# Recognition of a DUF3127 Protein by a Helical Minibinder

A tryptophan on a β-strand was the most distinctive residue of this site on a DUF3127 domain-containing protein. It shared the surface with phenylalanines, charged side chains and serine-bearing loops. Facing it was a 94-residue helical minibinder.

Target sequence: MEIIGIIKKLFDVQKFNSGFQKREIVLTTEEPYPQNILVEFIQDKIDLLVNIKPKDKVKIFINLKGREWTNSEGIIKYFNSIQGWKIEHYSRSTKTGDENKTSITSSSLSSDDFDDLPF

Starting binder sequence: SEEARIELYAEQLGKLVEEYVEEFKRAKSPEEVRNVRGQAAYEIGFFFAMVLEEMPGVDKRKVIEAFKKKARERAASHPEAAKIFLEILEALLQ

Predicted complex (target, then binder):
Amino acid sequence: MEIIGIIKKLFDVQKFNSGFQKREIVLTTEEPYPQNILVEFIQDKIDLLVNIKPKDKVKIFINLKGREWTNSEGIIKYFNSIQGWKIEHYSRSTKTGDENKTSITSSSLSSDDFDDLPF
Amino acid sequence: SEEARIELYAEQLGKLVEEYVEEFKRAKSPEEVRNVRGQAAYEIGFFFAMVLEEMPGVDKRKVIEAFKKKARERAASHPEAAKIFLEILEALLQ
């Protein structure tokens, strides 16, 4: 599943004491009534955001994630999230030309070096 | 009934632990173990936050100790995973 839009905001990387990390972004869809979609990138997928800046037009490949949770009274709650697993800069093209994305050239992303791991 | 509610949630945690025990068994490299640990920590942390929302004012330590007991039981077949779950749960008290 994929969504296309303009990067509105990139939040800072969140690192947890357990070693889990994520980065959230907001994508604004290009529709008559634009939607602001929160997308999270977890663990290694954070590195996909290194070349992404506000106002970039992108295609994000996503998984819809959902959980059912039951409280002690038997009340069921549902929680959804949108997890990104691939992102590419998007240029307008025909549907048969989905492969027309511009190559992204990054100045180097440094690293697997984890200077402040909280374990 | 506070104790009964805590045990109900500990049982649901136990099912989550069993799922991640299988993921830890499949992890073949230190990097894979680190990734599974991170995913487990995220889901356990989310679960704990939901429990605290449903039980305002509950003693966090009492909840975590019940969860640690359940995790030891459900991960007994994989002691390395059991250790990881206990570390994740202890970290939630900080």
């Amino acid at each position: 599943m994929e969504i296309i839009g303009i990067i509105k905001k990139l939040f800072d990387v969140q690192k947890f004491n357990s070693g889990f990390q994520k980065r959230e972004i907001v994508l604004t869809t290009e529709e008559p009534y634009p939607q602001n979609i929160l997308v999270e990138f977890i663990q290694d997928k954070i590195d996909l955001l290194v070349n992404i800046k506000p106002k970039d037009k992108v295609k994000i490949f996503i998984n819809l994630k959902g959980r059912e949770w039951t409280n002690s009274e038997g009340i069921i709650k549902y929680f959804n999230s949108i997890q990104g697993w691939k992102i590419e800069h998007y240029s307008r093209s025909t549907k048969t030309g989905d492969e027309n994305k511009t190559s992204i050239t990054s100045s180097s992303l440094s690293s697997d070096d984890f200077d402040d791991l909280p374990f | 009934s506070e104790e009964a509610r805590i045990e109900l949630y500990a049982e649901q945690l136990g099912k989550l632990v069993e799922e991640y025990v299988e993921e830890f068994k499949r992890a073949k490299s230190p990097e894979e173990v680190r990734n599974v640990r991170g995913q487990a920590a995220y889901e356990i942390g989310f679960f704990f936050a939901m429990v605290l929302e449903e039980m305002p004012g509950v003693d966090k330590r009492k909840v975590i100790e019940a969860f640690k007991k359940k995790a030891r039981e459900r991960a007994a077949s994989h002691p390395e995973a059991a250790k990881i779950f206990l570390e994740i749960l202890e970290a939630l008290l900080q």

Every structure and binding outcome described here came from computation, and none was measured.

In the starting model, binder helix 1 lay against target residues W69 to S72. Helix 2 ran across the strands, from target F20 and E40 past R67 to W69 and K77. All substitutions were in the binder, and each mutant was compared with the baseline, meaning the best design up to that point.

## The helices facing the strands

The first mutant was Q12L/F46M. Binder Q12, on helix 1, had hydrogen-bonded to the backbone of target T70, while F46, on helix 2, had rested against target R67 and F79. Predicted binding was reduced, and the starting design remained the baseline. The mutant could not be placed reliably on the target. Leucine's side chain cannot form a hydrogen bond, which was one possible cost.

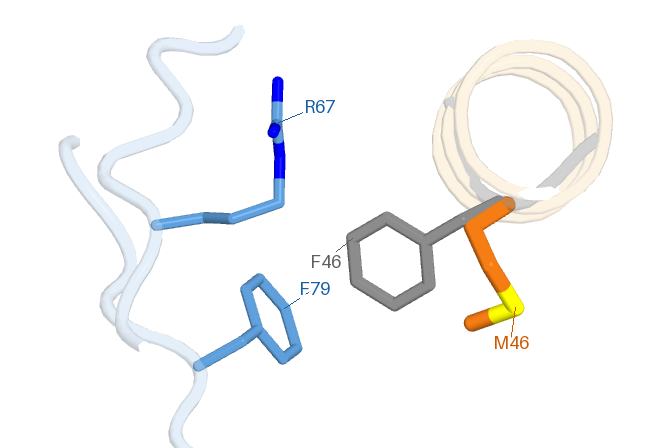
F46M laid onto the baseline pose near target R67 and F79, with the old side chain gray, the new one orange and target residues blue. In every panel, a dashed line is a polar contact in that particular model; the text follows the consensus of the predictions, so the two can differ.

In L16W/Y42D, binder L16 had made no steady target contact, whereas Y42 had leaned on target F20 and K22 and hydrogen-bonded to E40. The pair was predicted to diminish binding and was dropped. No dependable arrangement emerged, but aspartate would plausibly have given up the ring's packing and brought a negative charge toward target E40.

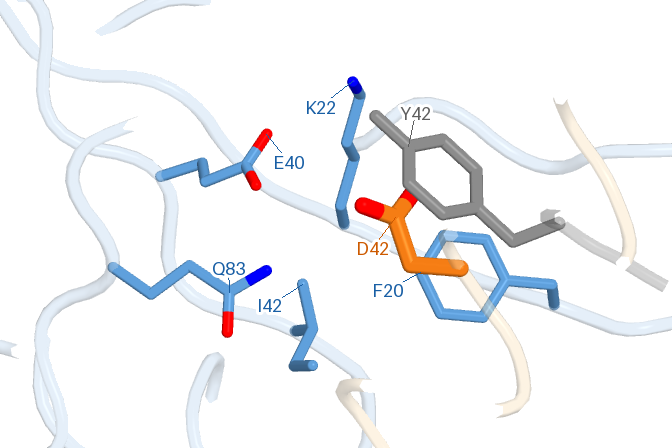
Y42D with target F20, K22, E40, I42 and Q83.

R34L/V51F altered helix 2 residues that had only grazed target Q43 and W69, respectively. Predicted binding was essentially unchanged, and the baseline stood. The binder's placement was uncertain, so it was unclear whether either hydrophobic replacement had found a partner.

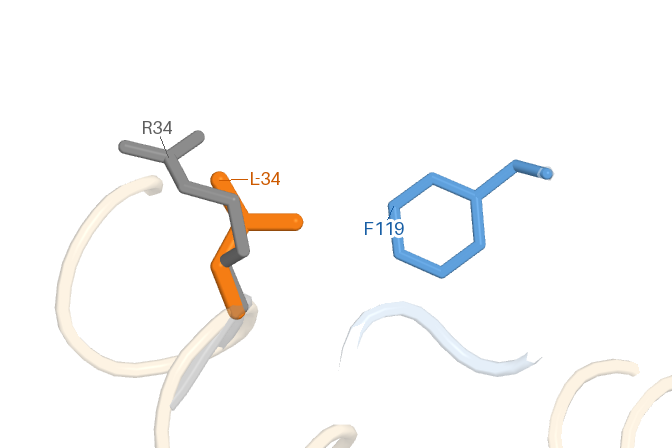
R34L laid onto the baseline pose, with target F119.

F46M/E54V replaced the binder ring beside target R67 and F79, together with a glutamate that had touched target W69, hydrogen-bonded to N71 and formed a salt bridge with K77. This mutant was set aside with reduced predicted binding. Its position was unresolved, although valine could have supplied neither of the glutamate's polar interactions.

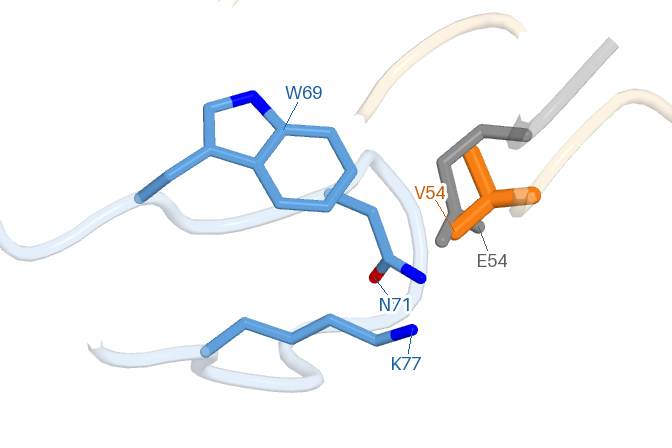
E54V with target W69, N71 and K77.

E31F/E43K changed two glutamates on helix 2: E31 had sat near the like-charged target D44, and E43 had formed a salt bridge with target R67. The substitutions were predicted to diminish binding and were not kept. The complex was not modelled convincingly, but turning a lysine toward an arginine may have outweighed any relief of repulsion near target D44.

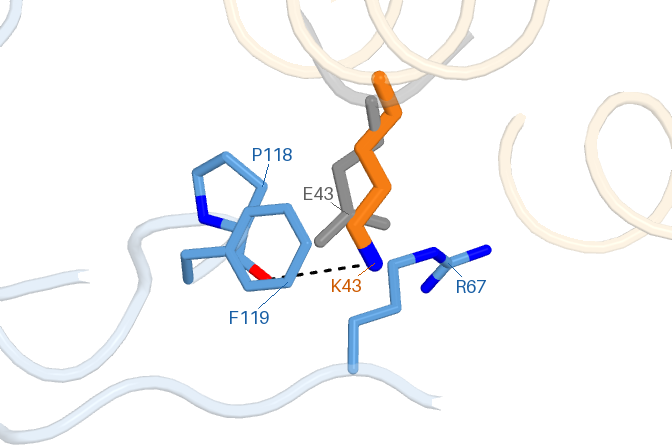
E43K with target R67, P118 and F119.

## The patch around target F20 and E40, and its flanks

Y42K/F46M exchanged two aromatic residues one turn apart on helix 2. Y42 had contacted target F20, K22 and E40, and F46 had covered target R67 and F79. Predicted binding was greatly improved, and this mutant became the baseline.

Binder K42 lay against target F20, formed a salt bridge with E40 and hydrogen-bonded to S81, while binder M46 retained contact with target F79. The whole binder also shifted: its Q12 and L16 met target W69 in place of Y9 and E54, and its E19 paired with target R67. Lysine probably suited the patch by offering a hydrocarbon stem to the ring and a positive tip to the carboxylate. Its contribution could not be separated from that of methionine, however.

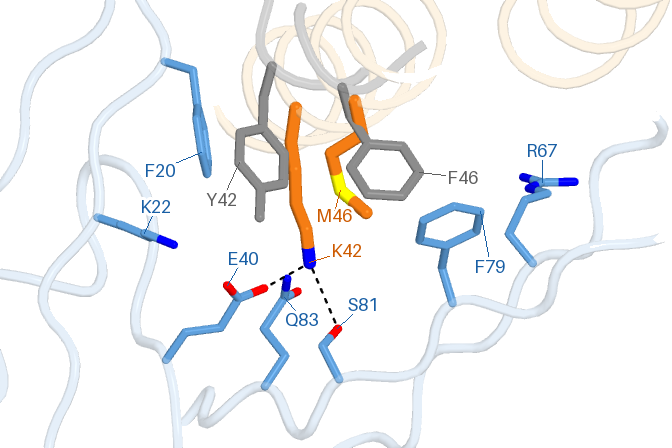
Y42K/F46M among target F20, E40, R67, F79 and S81.

L16I/E54L came next. Binder L16 now rested on target W69, and E54 engaged target N71 and K77. Predicted binding was sharply reduced, so neither substitution was retained. I16 only brushed target R67, L54 settled against target W69 without the former polar bonds, and M46 lost target F79. Removing the salt bridge and disturbing the packing at the tryptophan could both have contributed.

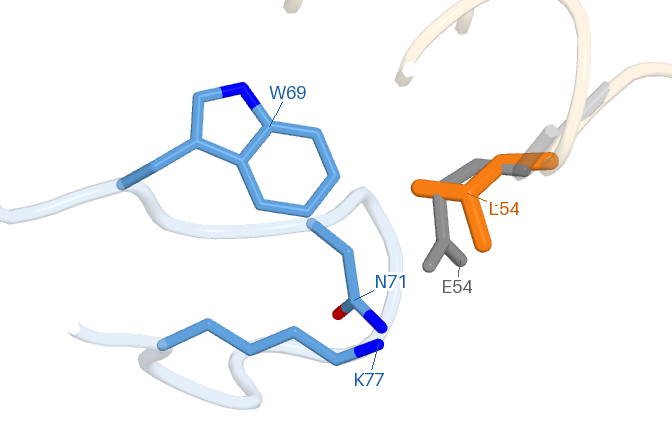
E54L with target W69, N71 and K77.

In N35E/K42R, binder N35 on helix 2 had scarcely reached target I42, while K42 had engaged target F20, E40 and S81. Predicted binding stayed about level, leaving the baseline in place. R42 preserved the lysine's interactions, suggesting that another long, positive side chain could serve. E35 approached the like-charged target D44 and M46 lost target F79, with no evident net penalty.

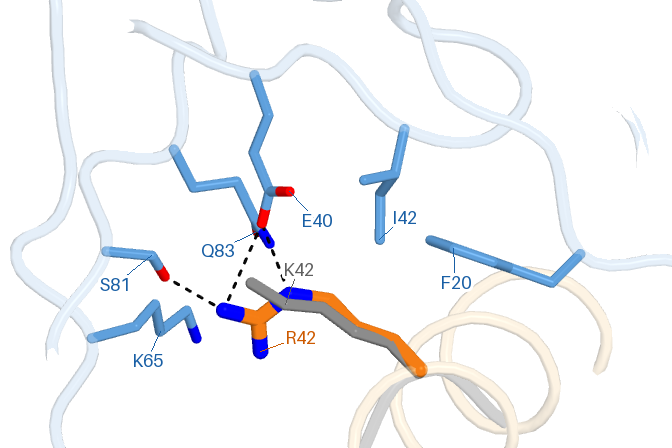
K42R with target F20, E40, I42, K65, S81 and Q83.

R5S/I88T involved the target's loops. Binder R5 on helix 1 had lain against target S72 and hydrogen-bonded to it, and I88 on helix 4 had skimmed target S18. There was little change in predicted binding, and the mutant was not adopted. Both new residues made only glancing contact with those serines, so the arginine's hydrogen bond appeared dispensable.

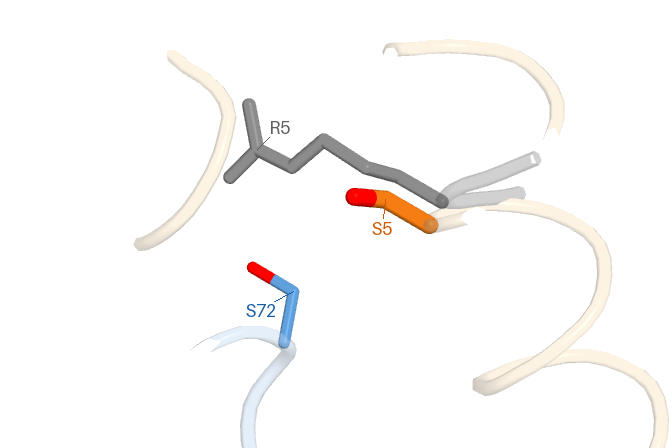
R5S beside target S72.

K42H/F47I replaced the lysine at target F20, E40 and S81, and a helix 2 phenylalanine that had touched target W69. The combination was predicted to diminish binding greatly and was discarded. H42 kept contact with target F20 but lost the salt bridge and hydrogen bond, probably because histidine is shorter and mostly neutral. I47 still reached target W69. Elsewhere, binder Y9 and L16 lost their packing against target S72 and W69, while binder Q94 met target N17.

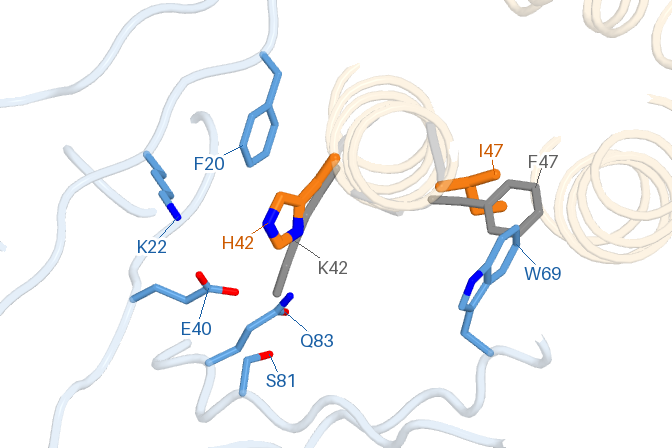
K42H/F47I with target F20, E40, W69 and S81.

A41H/K42F altered the same lysine and its neighbor A41, which had lightly touched target S18 and F20. Predicted binding was much reduced, and the baseline was kept. No reliable placement was found. Phenylalanine could not have reproduced the polar bonds to target E40 and S81, and the bulkier residue at binder position 41 may have added to the cost.

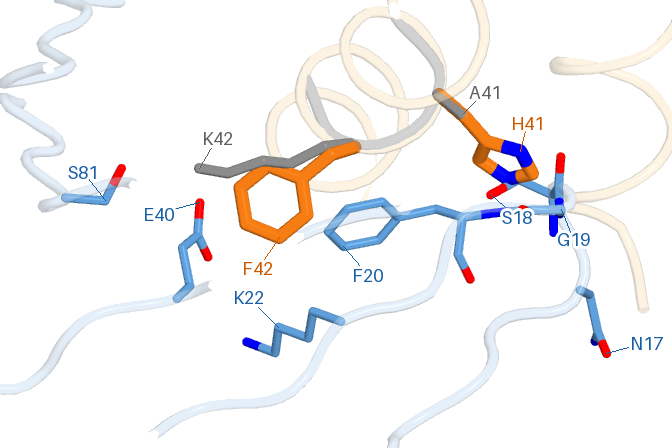
A41H/K42F laid onto the baseline pose near target S18, F20, E40 and S81.

## The surface around target W69 and the adjoining loops

In M50F/A91N, binder M50 on helix 2 had rested on target W69, and A91 on helix 4 on target S18. The pair was predicted to boost binding and was carried forward as the new baseline.

F50 spread across target W69, T70, N71, K77 and F79, while N91 stayed against target S18. Binder A41 gained packing and a backbone hydrogen bond with that serine, and E43 nestled against target R67. In exchange, binder Q12 and L16 left target W69, and M46 left target F79. The broad fit of the phenyl ring was the likeliest explanation, although neither substitution was tested alone.

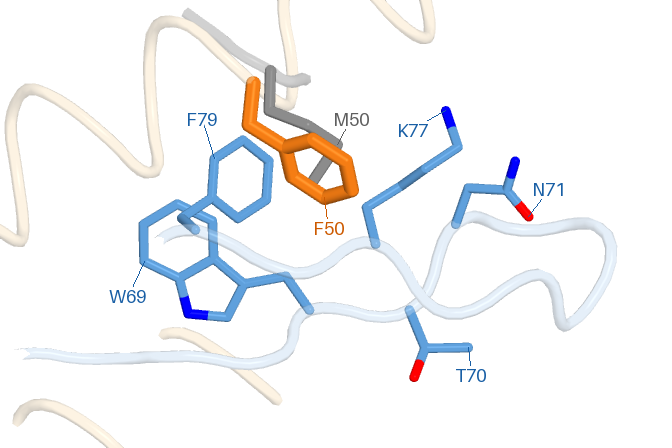
M50F with target W69, T70, N71, K77 and F79.

F50Y/E54S added a hydroxyl to that ring and shortened the binder residue that had bonded to target N71 and K77. Predicted binding was reduced, and the mutant was passed over. Y50 kept the ring's contacts and added hydrogen bonds to the backbone of target W69 and N71, but S54 hardly reached N71. The new bonds apparently did not make up for the lost glutamate, though tyrosine may have carried its own cost.

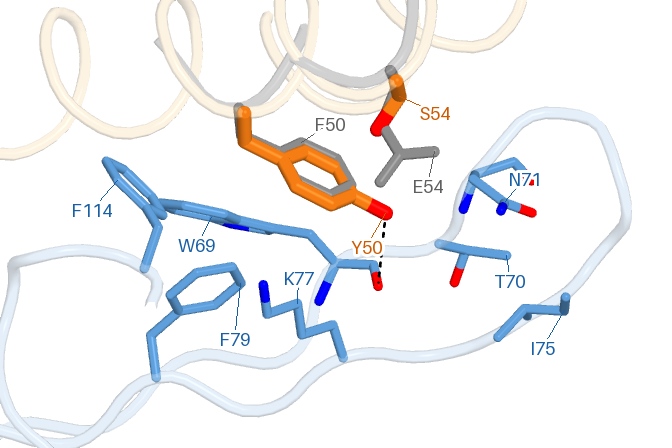
F50Y/E54S with target W69, T70, N71, K77 and F79.

F47L/I88V trimmed binder F47, which had lain against target W69, and I88, at the fringe of target S18. With predicted binding practically unchanged, the baseline stood. L47 still met the tryptophan, and binder Q12 and L16 returned to it as M46 withdrew; E43 lost its packing against target R67. Position 47 therefore seemed not to require an aromatic ring.

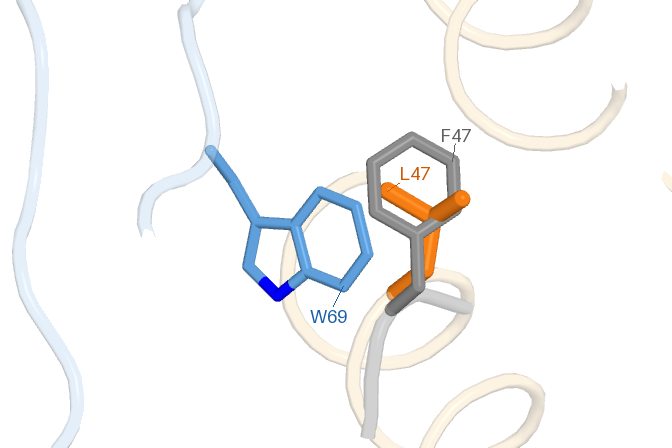
F47L beside target W69.

R5T/N91Q changed the binder arginine bonded to target S72 and the asparagine resting on target S18. Predicted binding was again about the same, and neither substitution was taken up. Q91 maintained its contact, whereas T5 only grazed target S72 and binder L8 and Y9 no longer packed there. This was further evidence that close packing at that loop contributed little.

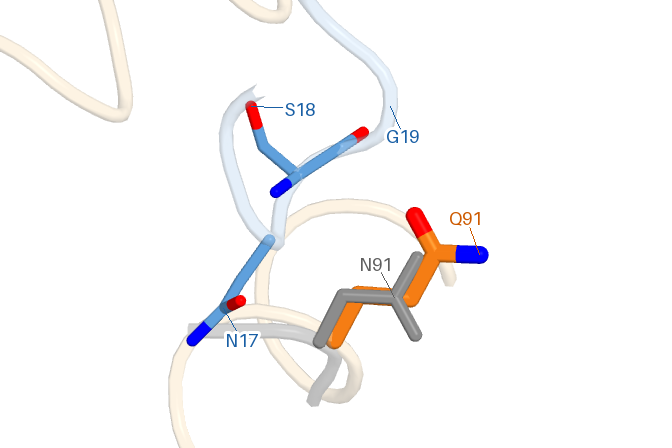
N91Q with target N17, S18 and G19.

## Target R67 and the S18 loop

L16H/E19N lay on helix 1, where L16 had been in marginal contact with target R67 and E19 had formed a salt bridge with it. This mutant was predicted to diminish binding severely and was dropped. H16 hydrogen-bonded to target W69, but N19 found no lasting partner. Loss of the charge pair was a likely cause, although harm from the histidine could not be excluded.

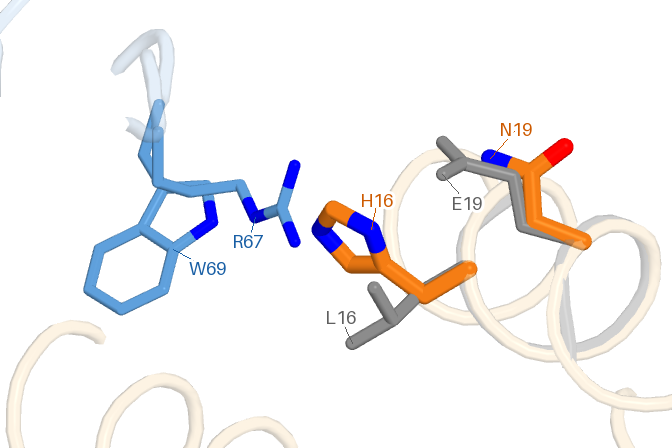
L16H/E19N with target R67 and W69.

A41S/K42Y restored the original tyrosine beside a new serine. Binder A41 had touched target S18 and F20, with a backbone hydrogen bond to S18, and K42 had engaged target F20, E40 and S81. Predicted binding was greatly reduced, and the baseline was retained. S41 hydrogen-bonded to target S18 without the alanine's packing, and binder L92 lost contact with that serine. Y42 lay against target F20 and K22 and hydrogen-bonded to K22 and E40, suggesting that neutral hydrogen bonds were a poor replacement for the salt bridge.

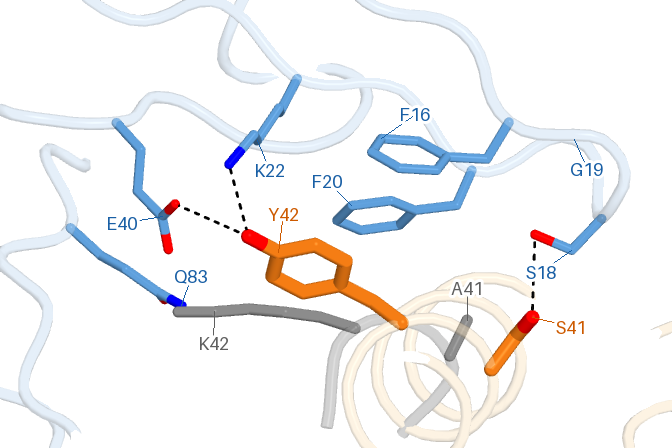
A41S/K42Y with target S18, F20, K22 and E40.

A41N/E54H replaced the same alanine at target S18 and F20, and the glutamate bonded to target N71 and K77. Predicted binding was nearly unaltered, so the baseline stayed. N41 preserved the packing and hydrogen-bonded to both the backbone and side chain of target S18. H54 held on to target N71 but lacked the salt bridge. Either the N71 contact was sufficient, or gains at binder position 41 offset the loss.

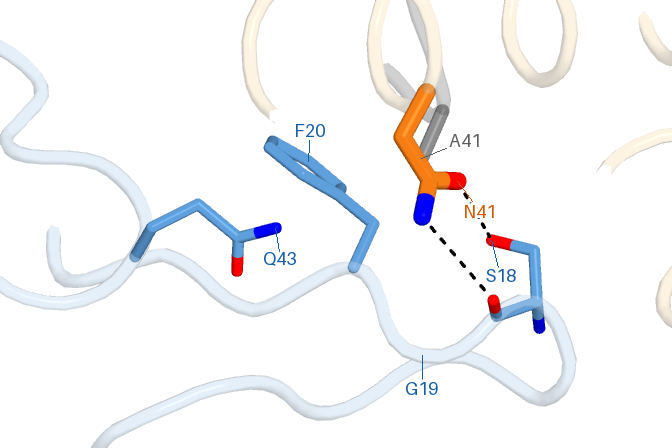
A41N with target S18, G19, F20 and Q43.

## The interface as a whole

The best design carried Y42K/F46M/M50F/A91N. Its interface was modelled with confidence, and its predicted binding was greatly improved over that of the starting binder.

Final binder sequence: SEEARIELYAEQLGKLVEEYVEEFKRAKSPEEVRNVRGQAAKEIGMFFAFVLEEMPGVDKRKVIEAFKKKARERAASHPEAAKIFLEILENLLQ

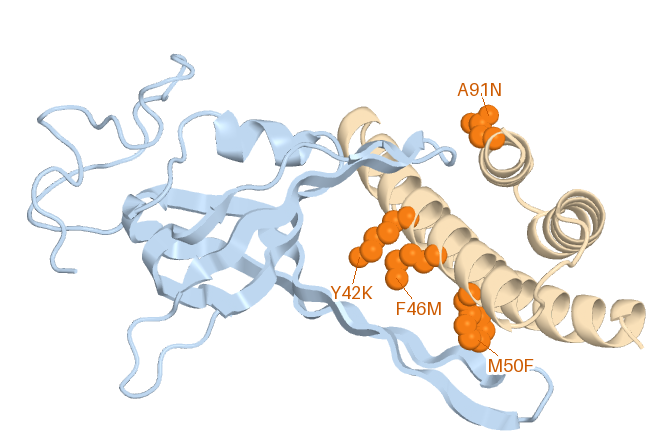
The whole final complex, with the target pale blue, the binder pale orange and side chains that differ from the start as orange spheres.

The predictions most consistently favored a long, positive side chain at binder position 42, either lysine or arginine, lying along target F20 and reaching E40 and S81. Around target W69 they favored a hydrophobic group of binder residues: phenylalanine at 50, phenylalanine or leucine at 47, and methionine at 46, which was part of an improvement only alongside K42. Glutamates at binder positions 19 and 43 complemented target R67. Position 54 fared best with a side chain able to hydrogen-bond to target N71, and position 41 with one that stayed snug against target S18 and F20. Binder positions 5, 88 and 91 appeared tolerant.

The predictions disfavored neutral or acidic residues at binder position 42, loss of the negative charges facing target R67, and valine, leucine or serine at binder position 54. Because substitutions always came in pairs, these preferences remained inferences. Taken together, they pointed to a binder that covered the target's aromatic residues while pairing with the charges beside them.